User: The target is a DUF7344 domain-containing protein from Natrialbaceae, a family of salt-loving archaea. The binder is a 74-residue minibinder.
Target: MADYRSEDTEDHVTATEQGVERPVIGGRRATIDESLSLLSNRRRRDVLYRLSEADVTSVDSLAATIAAREASVPAEQLSADDRERVRIELYHTHLPKLADRGLIEYDDRSGTVRWTAPTDVLESLLECCYELETET
Starting binder: HRRRRLSREERERRRPLLKLIYKTYLRNPENFDPVDFFYFGMLMYMGVGEDATDEEKEEFEDALEEILDEILNQ

Predicted complex (target, then binder):
Amino acid sequence: MADYRSEDTEDHVTATEQGVERPVIGGRRATIDESLSLLSNRRRRDVLYRLSEADVTSVDSLAATIAAREASVPAEQLSADDRERVRIELYHTHLPKLADRGLIEYDDRSGTVRWTAPTDVLESLLECCYELETET
Amino acid sequence: HRRRRLSREERERRRPLLKLIYKTYLRNPENFDPVDFFYFGMLMYMGVGEDATDEEKEEFEDALEEILDEILNQ
Repeated sequence: MADYRSEDTEDHVTATEQGVERPVIGGRRATIDESLSLLSNRRRRDVLYRLSEADVTSVDSLAATIAAREASVPAEQLSADDRERVRIELYHTHLPKLADRGLIEYDDRSGTVRWTAPTDVLESLLECCYELETET
Repeated sequence: HRRRRLSREERERRRPLLKLIYKTYLRNPENFDPVDFFYFGMLMYMGVGEDATDEEKEEFEDALEEILDEILNQ
């Protein structure tokens, strides 16, 4: 429950004396838990890697890139079925999850995906994942 | 291009990280897809992911079993 509510916290509310309570101290743990949840999926990491380099991309471009990596083929050899399976999952699951957390803006009509400013925690974790799983 | 796999010595140094990651999972497992998290843990502990061999997966499972026993304390 507490973790689920983004509040797995040992809260010290900032405005205790004024009767308005905000979970300030617990925000760091909730941010770490949220970042681990977002980054635990490889396809979501691939989205963020692309955006950290380009700022703007498209769902179709992401699907092609991710599917090609998973199939270990150049994009021009990628089957339409493999690309479409990735595109569907991005559209229904990953892009909404990232957008709900304020990491991306997604324009469903154009298929445009745009980077927003990540938290320091998420950016640091993403860099760590990048160093471990990309080629050197 | 080659992905870096972590040595046994590096893995041992990362054991506390793996423990922290799985403590986070166990606090609220509904926040995570268990398959995603298995491979994420393998990445962070061993530097391998989707291309992990069966031997690497078994190695990770053994390490994870030890870590989970430690977290559960008995």
What does the site look like?

Advisor: It has two neighboring parts. One helix offers the target's Ile32, Asp33, Leu36, Ser37, Leu39 and Ser40, followed by Asn41 in a loop and then Arg45. A helix near the end of the chain adds Cys128, Cys129, Leu132 and Glu133. So greasy leucines lie among polar and charged residues. In the starting binder, Phe40 sits against the first helix, Leu43 against the second, and Arg27 pairs with Asp33. Everything here, structures and outcomes alike, is computed by a model; nothing has been measured.

User: Start with binder helix 2: glycine in place of Phe40. What does it do?

Advisor: Phe40 lies against the target's Leu36, Leu39 and Ser40. The swap is predicted to be strongly deleterious, and the starting design stays the incumbent. The model finds no dependable placement for this mutant, so its contacts can't be read. Glycine has no side chain to fill the space, which probably explains the loss.

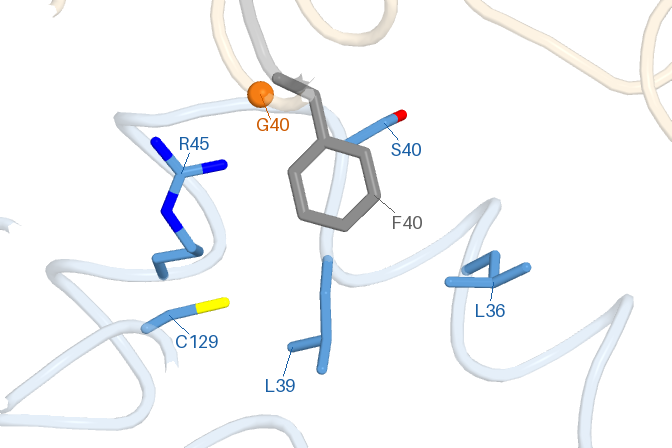
Phe40 (gray) and the swap to glycine (orange), laid onto the earlier design's pose, with the target's Leu36, Leu39, Ser40, Arg45 and Cys129 in blue. These views use one predicted model apiece and draw its polar contacts as dashes; the discussion ignores those that don't recur across predictions.

User: And threonine in place of Phe40?

Advisor: The same three contacts are at stake. Predicted binding is reduced, though less drastically than with glycine, and the incumbent stands. The binder shifts; Thr40 keeps Ser40 and hydrogen-bonds to Arg45, while Phe32 picks up Ser40. Both leucines are lost, and a small, partly polar side chain is likely a poor substitute for them.

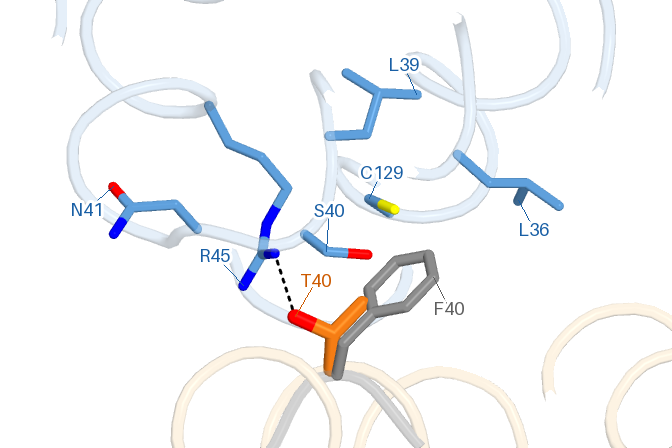
Threonine in place of Phe40, near the target's Leu36, Leu39, Ser40, Asn41, Arg45 and Cys129.

User: What about histidine in place of Asp36, also on helix 2?

Advisor: Asp36 packs against the target's Ser40 and Asn41 and hydrogen-bonds to Asn41. This mutant's predicted affinity decreases, so the incumbent is kept. His36 holds the hydrogen bond but not the packing, even as Met44 gains Cys129. Histidine is larger and lacks aspartate's full negative charge; either could be the problem.

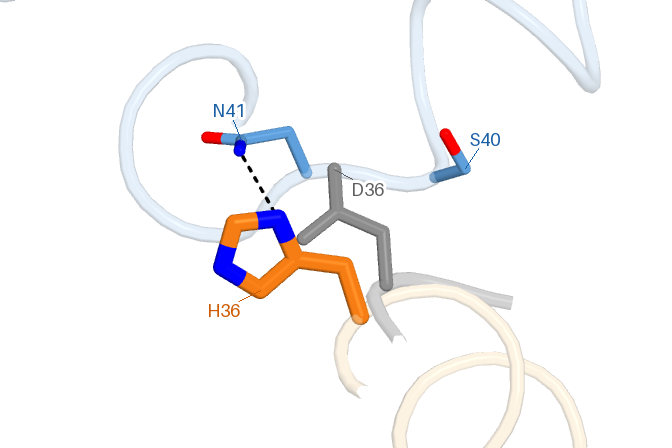
Histidine in place of Asp36, beside the target's Ser40 and Asn41.

User: Back to position 40: tyrosine in place of Phe40. The ring stays.

Advisor: It does, facing Leu36, Leu39 and Ser40 with one added hydroxyl. Even so, the swap is predicted to destabilize the complex badly, and the incumbent remains. The model reaches no trustworthy pose. The extra polar group may sit badly beside the leucines.

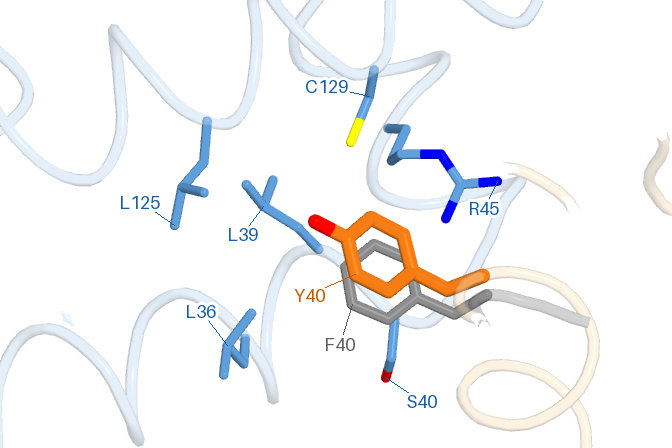
Tyrosine in place of Phe40, laid onto the earlier design's pose, with the target's Leu36, Leu39, Ser40, Arg45, Leu125 and Cys129.

User: Glutamine in place of Phe40?

Advisor: Again the residue being replaced is the one on Leu36, Leu39 and Ser40. Predicted binding is sharply reduced, leaving the incumbent in place, and the mutant's position is too uncertain to interpret. Glutamine is polar and has no ring, so it probably can't replace phenylalanine's greasy contact.

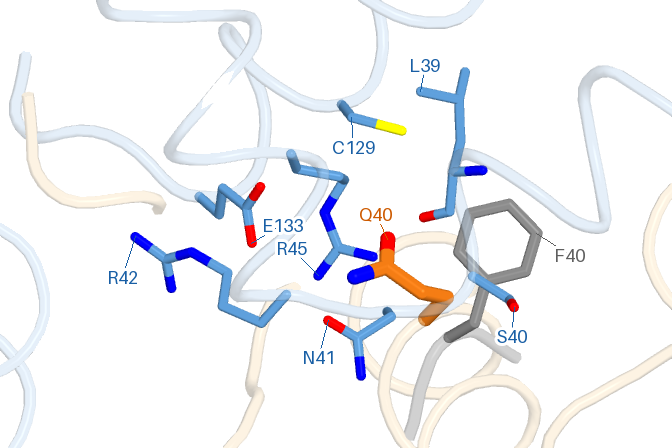
Glutamine in place of Phe40, laid onto the earlier design's pose, near the target's Leu39, Ser40, Asn41, Arg42, Arg45, Cys129 and Glu133.

User: Now three swaps together: leucine in place of Phe40, isoleucine in place of Met44, and leucine in place of Ile67.

Advisor: Phe40 has its usual contacts, Met44 on helix 2 only brushes Cys128, Cys129 and Leu132, and Ile67 on helix 3 has no steady contact. The trio is predicted to be deleterious, and the incumbent holds. The pose moves, Leu40 keeps only Ser40, and Ile44 grazes only Leu132. The lost contacts on both target helices may contribute, but the swaps can't be separated.

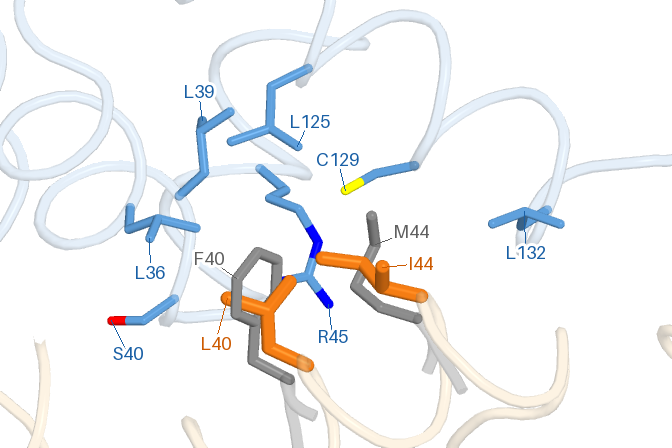
Leucine in place of Phe40 and isoleucine in place of Met44, with the target's Leu36, Leu39, Ser40, Arg45, Leu125, Cys129 and Leu132.

User: Tyrosine in place of Asp36?

Advisor: That replaces the residue packed on Ser40 and Asn41 and hydrogen-bonded to Asn41. Predicted affinity decreases greatly, so the incumbent is unchanged. No reliable interface emerges for the mutant. Tyrosine brings bulk and removes the charge, a likely mismatch with this small polar corner.

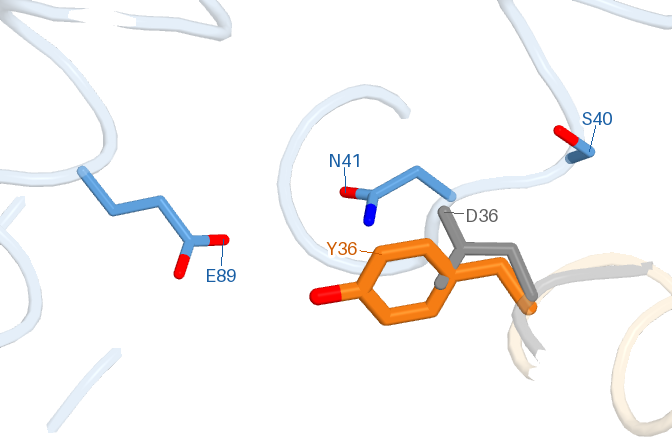
Tyrosine in place of Asp36, laid onto the earlier design's pose, with the target's Ser40, Asn41 and Glu89.

User: Near the binder's start, lysine in place of Arg3?

Advisor: Arg3, in a loop, packs against the target's Glu133. Here predicted binding is essentially unchanged, and the incumbent is retained. Lys3 makes no lasting contact, so the arginine's touch on Glu133 seems to carry little weight.

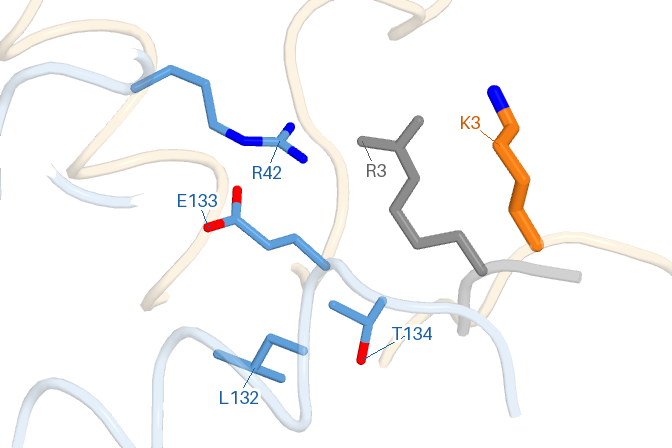
Lysine in place of Arg3, near the target's Arg42, Leu132, Glu133 and Thr134.

User: Another trio: phenylalanine in place of Leu6, aspartate in place of Asn31, and leucine in place of Ile67.

Advisor: Leu6, in a loop, packs on Leu132; Asn31, in another loop, hydrogen-bonds to Ser37 through its backbone; Ile67 touches nothing steadily. Predicted binding is improved, and this mutant becomes the incumbent, carrying all three swaps. The pose shifts. Phe6 still packs on Leu132, while Asp31 loses the bond to Ser37 and Leu67 remains without contact. A larger greasy side chain at position 6 may help, but nothing isolates it from the other two.

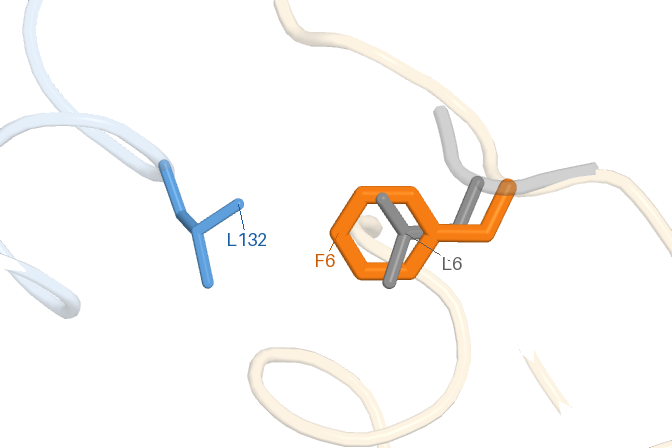
Phenylalanine in place of Leu6 beside the target's Leu132, with the old binder laid onto the new pose.

User: On that new incumbent: tyrosine in place of Phe6, phenylalanine in place of Ile21, and methionine in place of Phe40.

Advisor: Phe6 packs on Leu132, Ile21 on helix 1 packs on Leu36, and Phe40 covers Leu36, Leu39 and Ser40. Together the swaps are predicted to be severely deleterious; the incumbent stays. The model can't settle the complex. Three greasy contacts are altered at once, so blame can't be assigned.

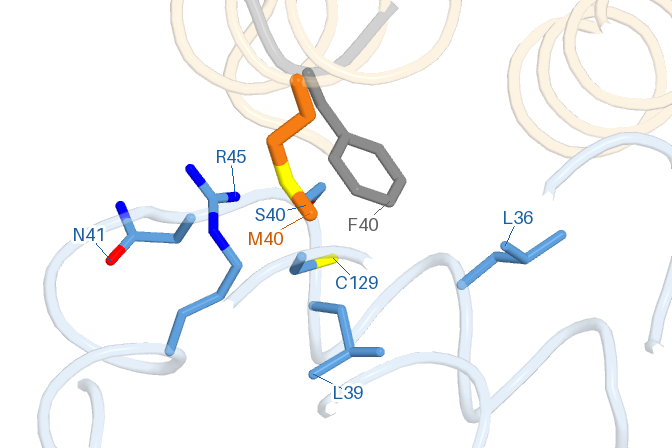
Methionine in place of Phe40, laid onto the earlier design's pose, with the target's Leu36, Leu39, Ser40, Asn41, Arg45 and Cys129.

User: Methionine in place of Asp36?

Advisor: Asp36 still packs on Ser40 and Asn41, with its hydrogen bond to Asn41. The mutant is predicted to destabilize the complex strongly, and the incumbent is kept. Its pose is unreliable. Methionine is greasy and uncharged, probably ill suited to these polar neighbors.

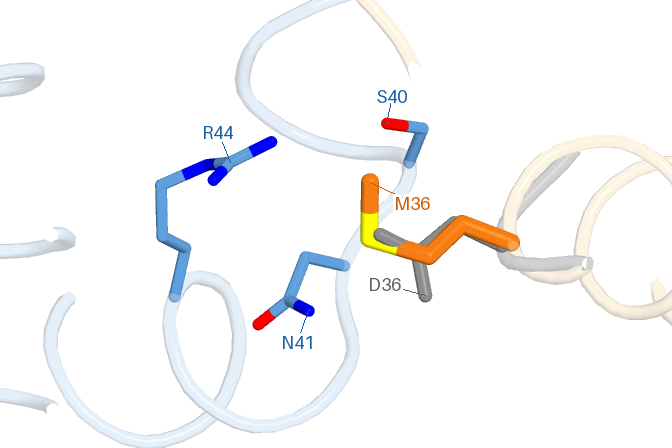
Methionine in place of Asp36, laid onto the earlier design's pose, near the target's Ser40, Asn41 and Arg44.

User: Asparagine in place of Asp36, alongside phenylalanine in place of Arg14 and threonine in place of Pro16?

Advisor: On helix 1, Arg14 just grazes Leu132 and Pro16 has no steady contact; Asp36 has the contacts already described. Predicted affinity falls steeply, and the incumbent survives. The modelled placement is too unsure to read. Asparagine is close to aspartate in size but uncharged, so lost charge may matter, though the other swaps could equally be responsible.

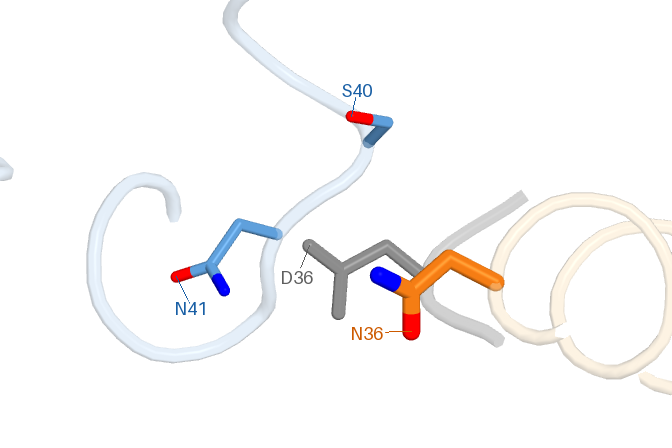
Asparagine in place of Asp36, laid onto the earlier design's pose, beside the target's Ser40 and Asn41.

User: Lysine in place of both Arg14 and Leu20, with aspartate in place of Glu50?

Advisor: Arg14 grazes Leu132, Leu20 on helix 1 packs on Ile32 and Leu36, and Glu50 lightly meets Arg42 and Arg69. Predicted binding is greatly reduced, so the incumbent remains. Lys20 keeps Ile32 but loses Leu36, Lys14 brushes Cys128, Asp50 loses its contacts, and the binder's Arg27 now sits near the target's Arg29, like charge to like. A charged lysine near Leu36 is a plausible fault, but not an isolated one.

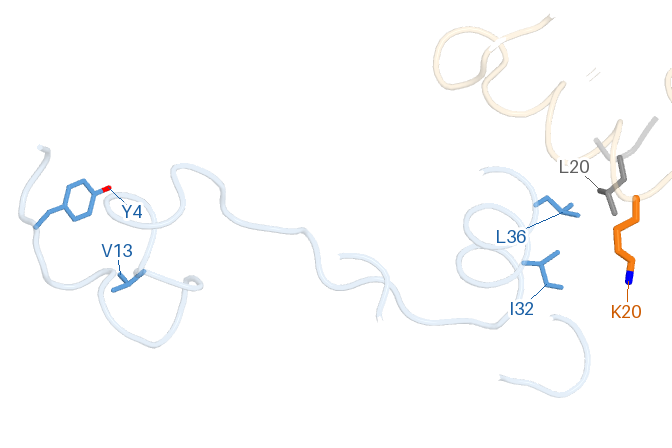
Lysine in place of Leu20, with the target's Tyr4, Val13, Ile32 and Leu36.

User: Isoleucine in place of Arg14, tyrosine in place of Phe40, and isoleucine in place of Leu43?

Advisor: Besides Arg14's slight touch and Phe40's packing, this changes Leu43 on helix 2, which rests on Leu132 and Glu133. The set is predicted to be highly deleterious, and the incumbent stands. No firm pose results. Tyrosine at 40 also fared very badly alone, so it may contribute here; the other two swaps remain unjudged.

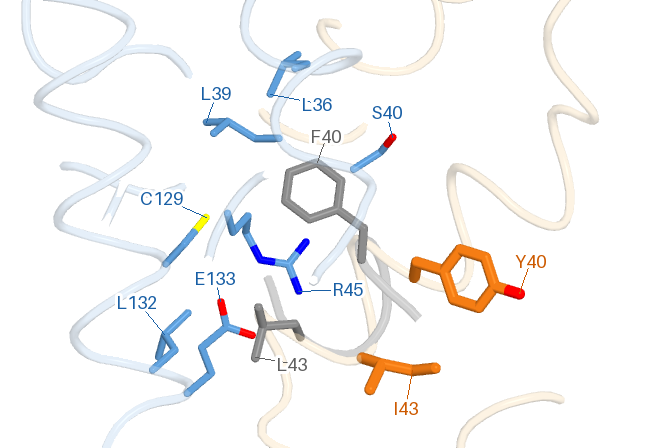
Tyrosine in place of Phe40 and isoleucine in place of Leu43, laid onto the earlier design's pose, with the target's Leu36, Leu39, Ser40, Arg45, Cys129, Leu132 and Glu133.

User: Arginine in place of Pro16, by itself?

Advisor: Pro16 makes no steady contact. Still, predicted affinity decreases, and the incumbent is retained. Arg16 makes none either; Asp31 gains a backbone hydrogen bond to Ser37, while Leu20 loses Leu36. These contacts don't clearly explain the drop.

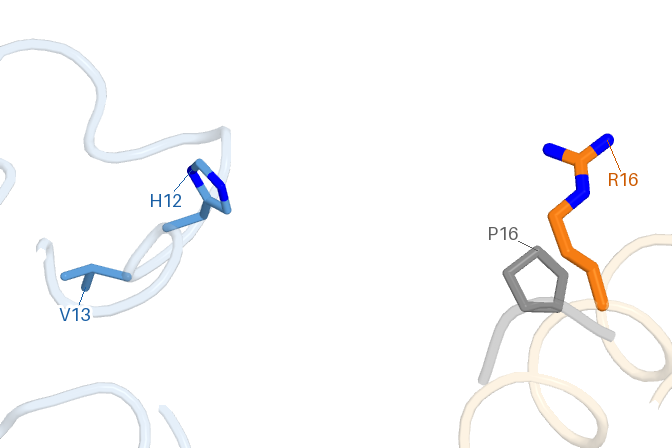
Arginine in place of Pro16, near the target's His12 and Val13.

User: Tyrosine in place of Thr24, on helix 1?

Advisor: Thr24 packs on Asp33 and hydrogen-bonds to it. The swap is predicted to be neutral, so the incumbent isn't replaced. Tyr24 reaches Ile32, Asp33 and Leu36; Asp31 gains a backbone hydrogen bond to Ser37 and Met44 gains Leu132, but Leu20 loses Leu36 and Thr24's hydrogen bond is gone. Gains and losses may roughly cancel.

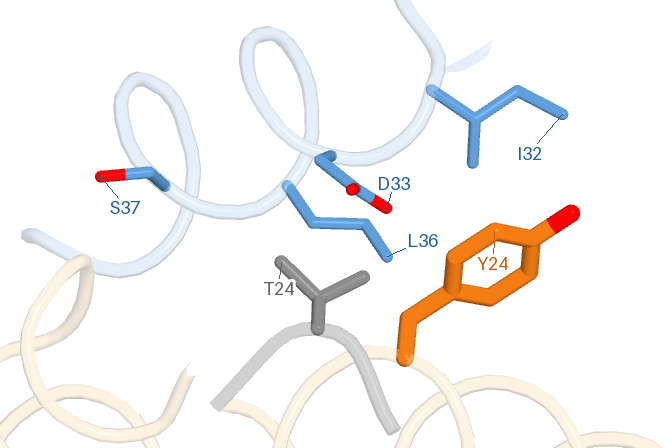
Tyrosine in place of Thr24, with the target's Ile32, Asp33, Leu36 and Ser37.

User: Glutamine in place of Arg13, lysine in place of Ile21, and phenylalanine in place of Leu43?

Advisor: Arg13 has no steady contact, Ile21 packs on Leu36, and Leu43 on Leu132 and Glu133. The combination is predicted to destabilize the complex severely, leaving the incumbent as it was. The model offers no credible pose. Charge at position 21, facing a leucine, is one suspect among three swaps.

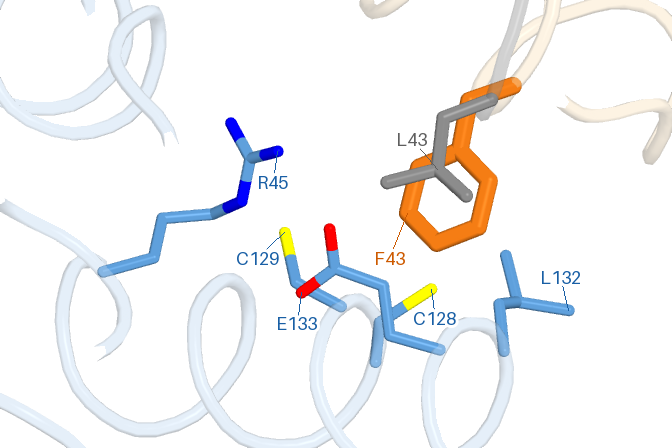
Phenylalanine in place of Leu43, near the target's Arg45, Cys128, Cys129, Leu132 and Glu133.

User: Alanine in place of Thr24?

Advisor: Thr24's packing and hydrogen bond to Asp33 are at stake again. Predicted binding is improved, and the mutant becomes the incumbent. Ala24 gives up the hydrogen bond, still packs on Asp33 and adds Leu36. A small nonpolar side chain probably suits the spot beside that leucine.

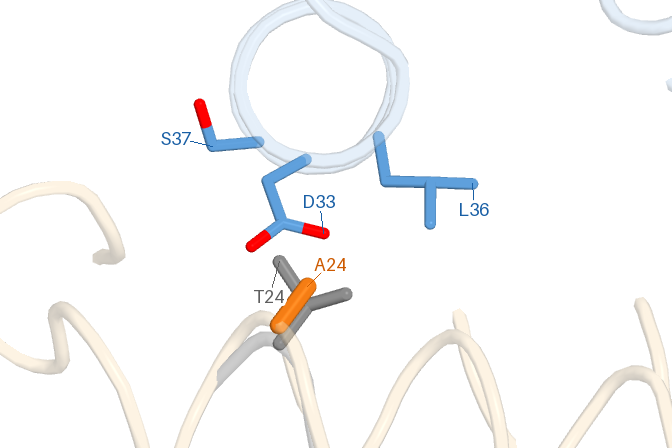
Alanine in place of Thr24, with the target's Asp33, Leu36 and Ser37.

User: Which design is best overall, then?

Advisor: This last mutant, with Phe6, Ala24, Asp31 and Leu67. It is predicted to bind far better than the starting design, with a confidently modelled interface in which Asp31 forms a salt bridge with the target's Arg101.
Final binder: HRRRRFSREERERRRPLLKLIYKAYLRNPEDFDPVDFFYFGMLMYMGVGEDATDEEKEEFEDALEELLDEILNQ

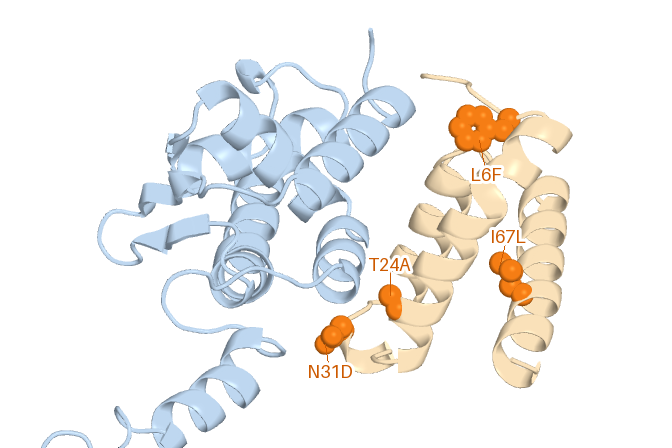
The whole final complex, with the target pale blue, the binder pale orange, and the side chains that differ from the start as orange spheres.

User: So what does this target want from a binder?

Advisor: The predictions favor phenylalanine at position 40, against Leu36, Leu39 and Ser40. Glycine, threonine, tyrosine and glutamine all do worse there alone; leucine and methionine fail only in combinations, so they are less certain. At 36 they favor aspartate beside Ser40 and Asn41: histidine, tyrosine and methionine each lose ground, while asparagine was never isolated. At 24, small and nonpolar alanine beats threonine, with tyrosine no better than threonine.

Greasy residues at 20, 21 and 43 cover Leu36 and Leu132, and adding charge at 20 or 21 looks risky, though those swaps always came with others. Phe6 on Leu132 and Asp31 near Arg101 belong to a successful set whose credit can't be divided. Arg27 pairs with Asp33 and was never varied, so keeping it is the cautious choice. Position 3 tolerates lysine, but arginine at 16 is best avoided, even though the contacts don't say why.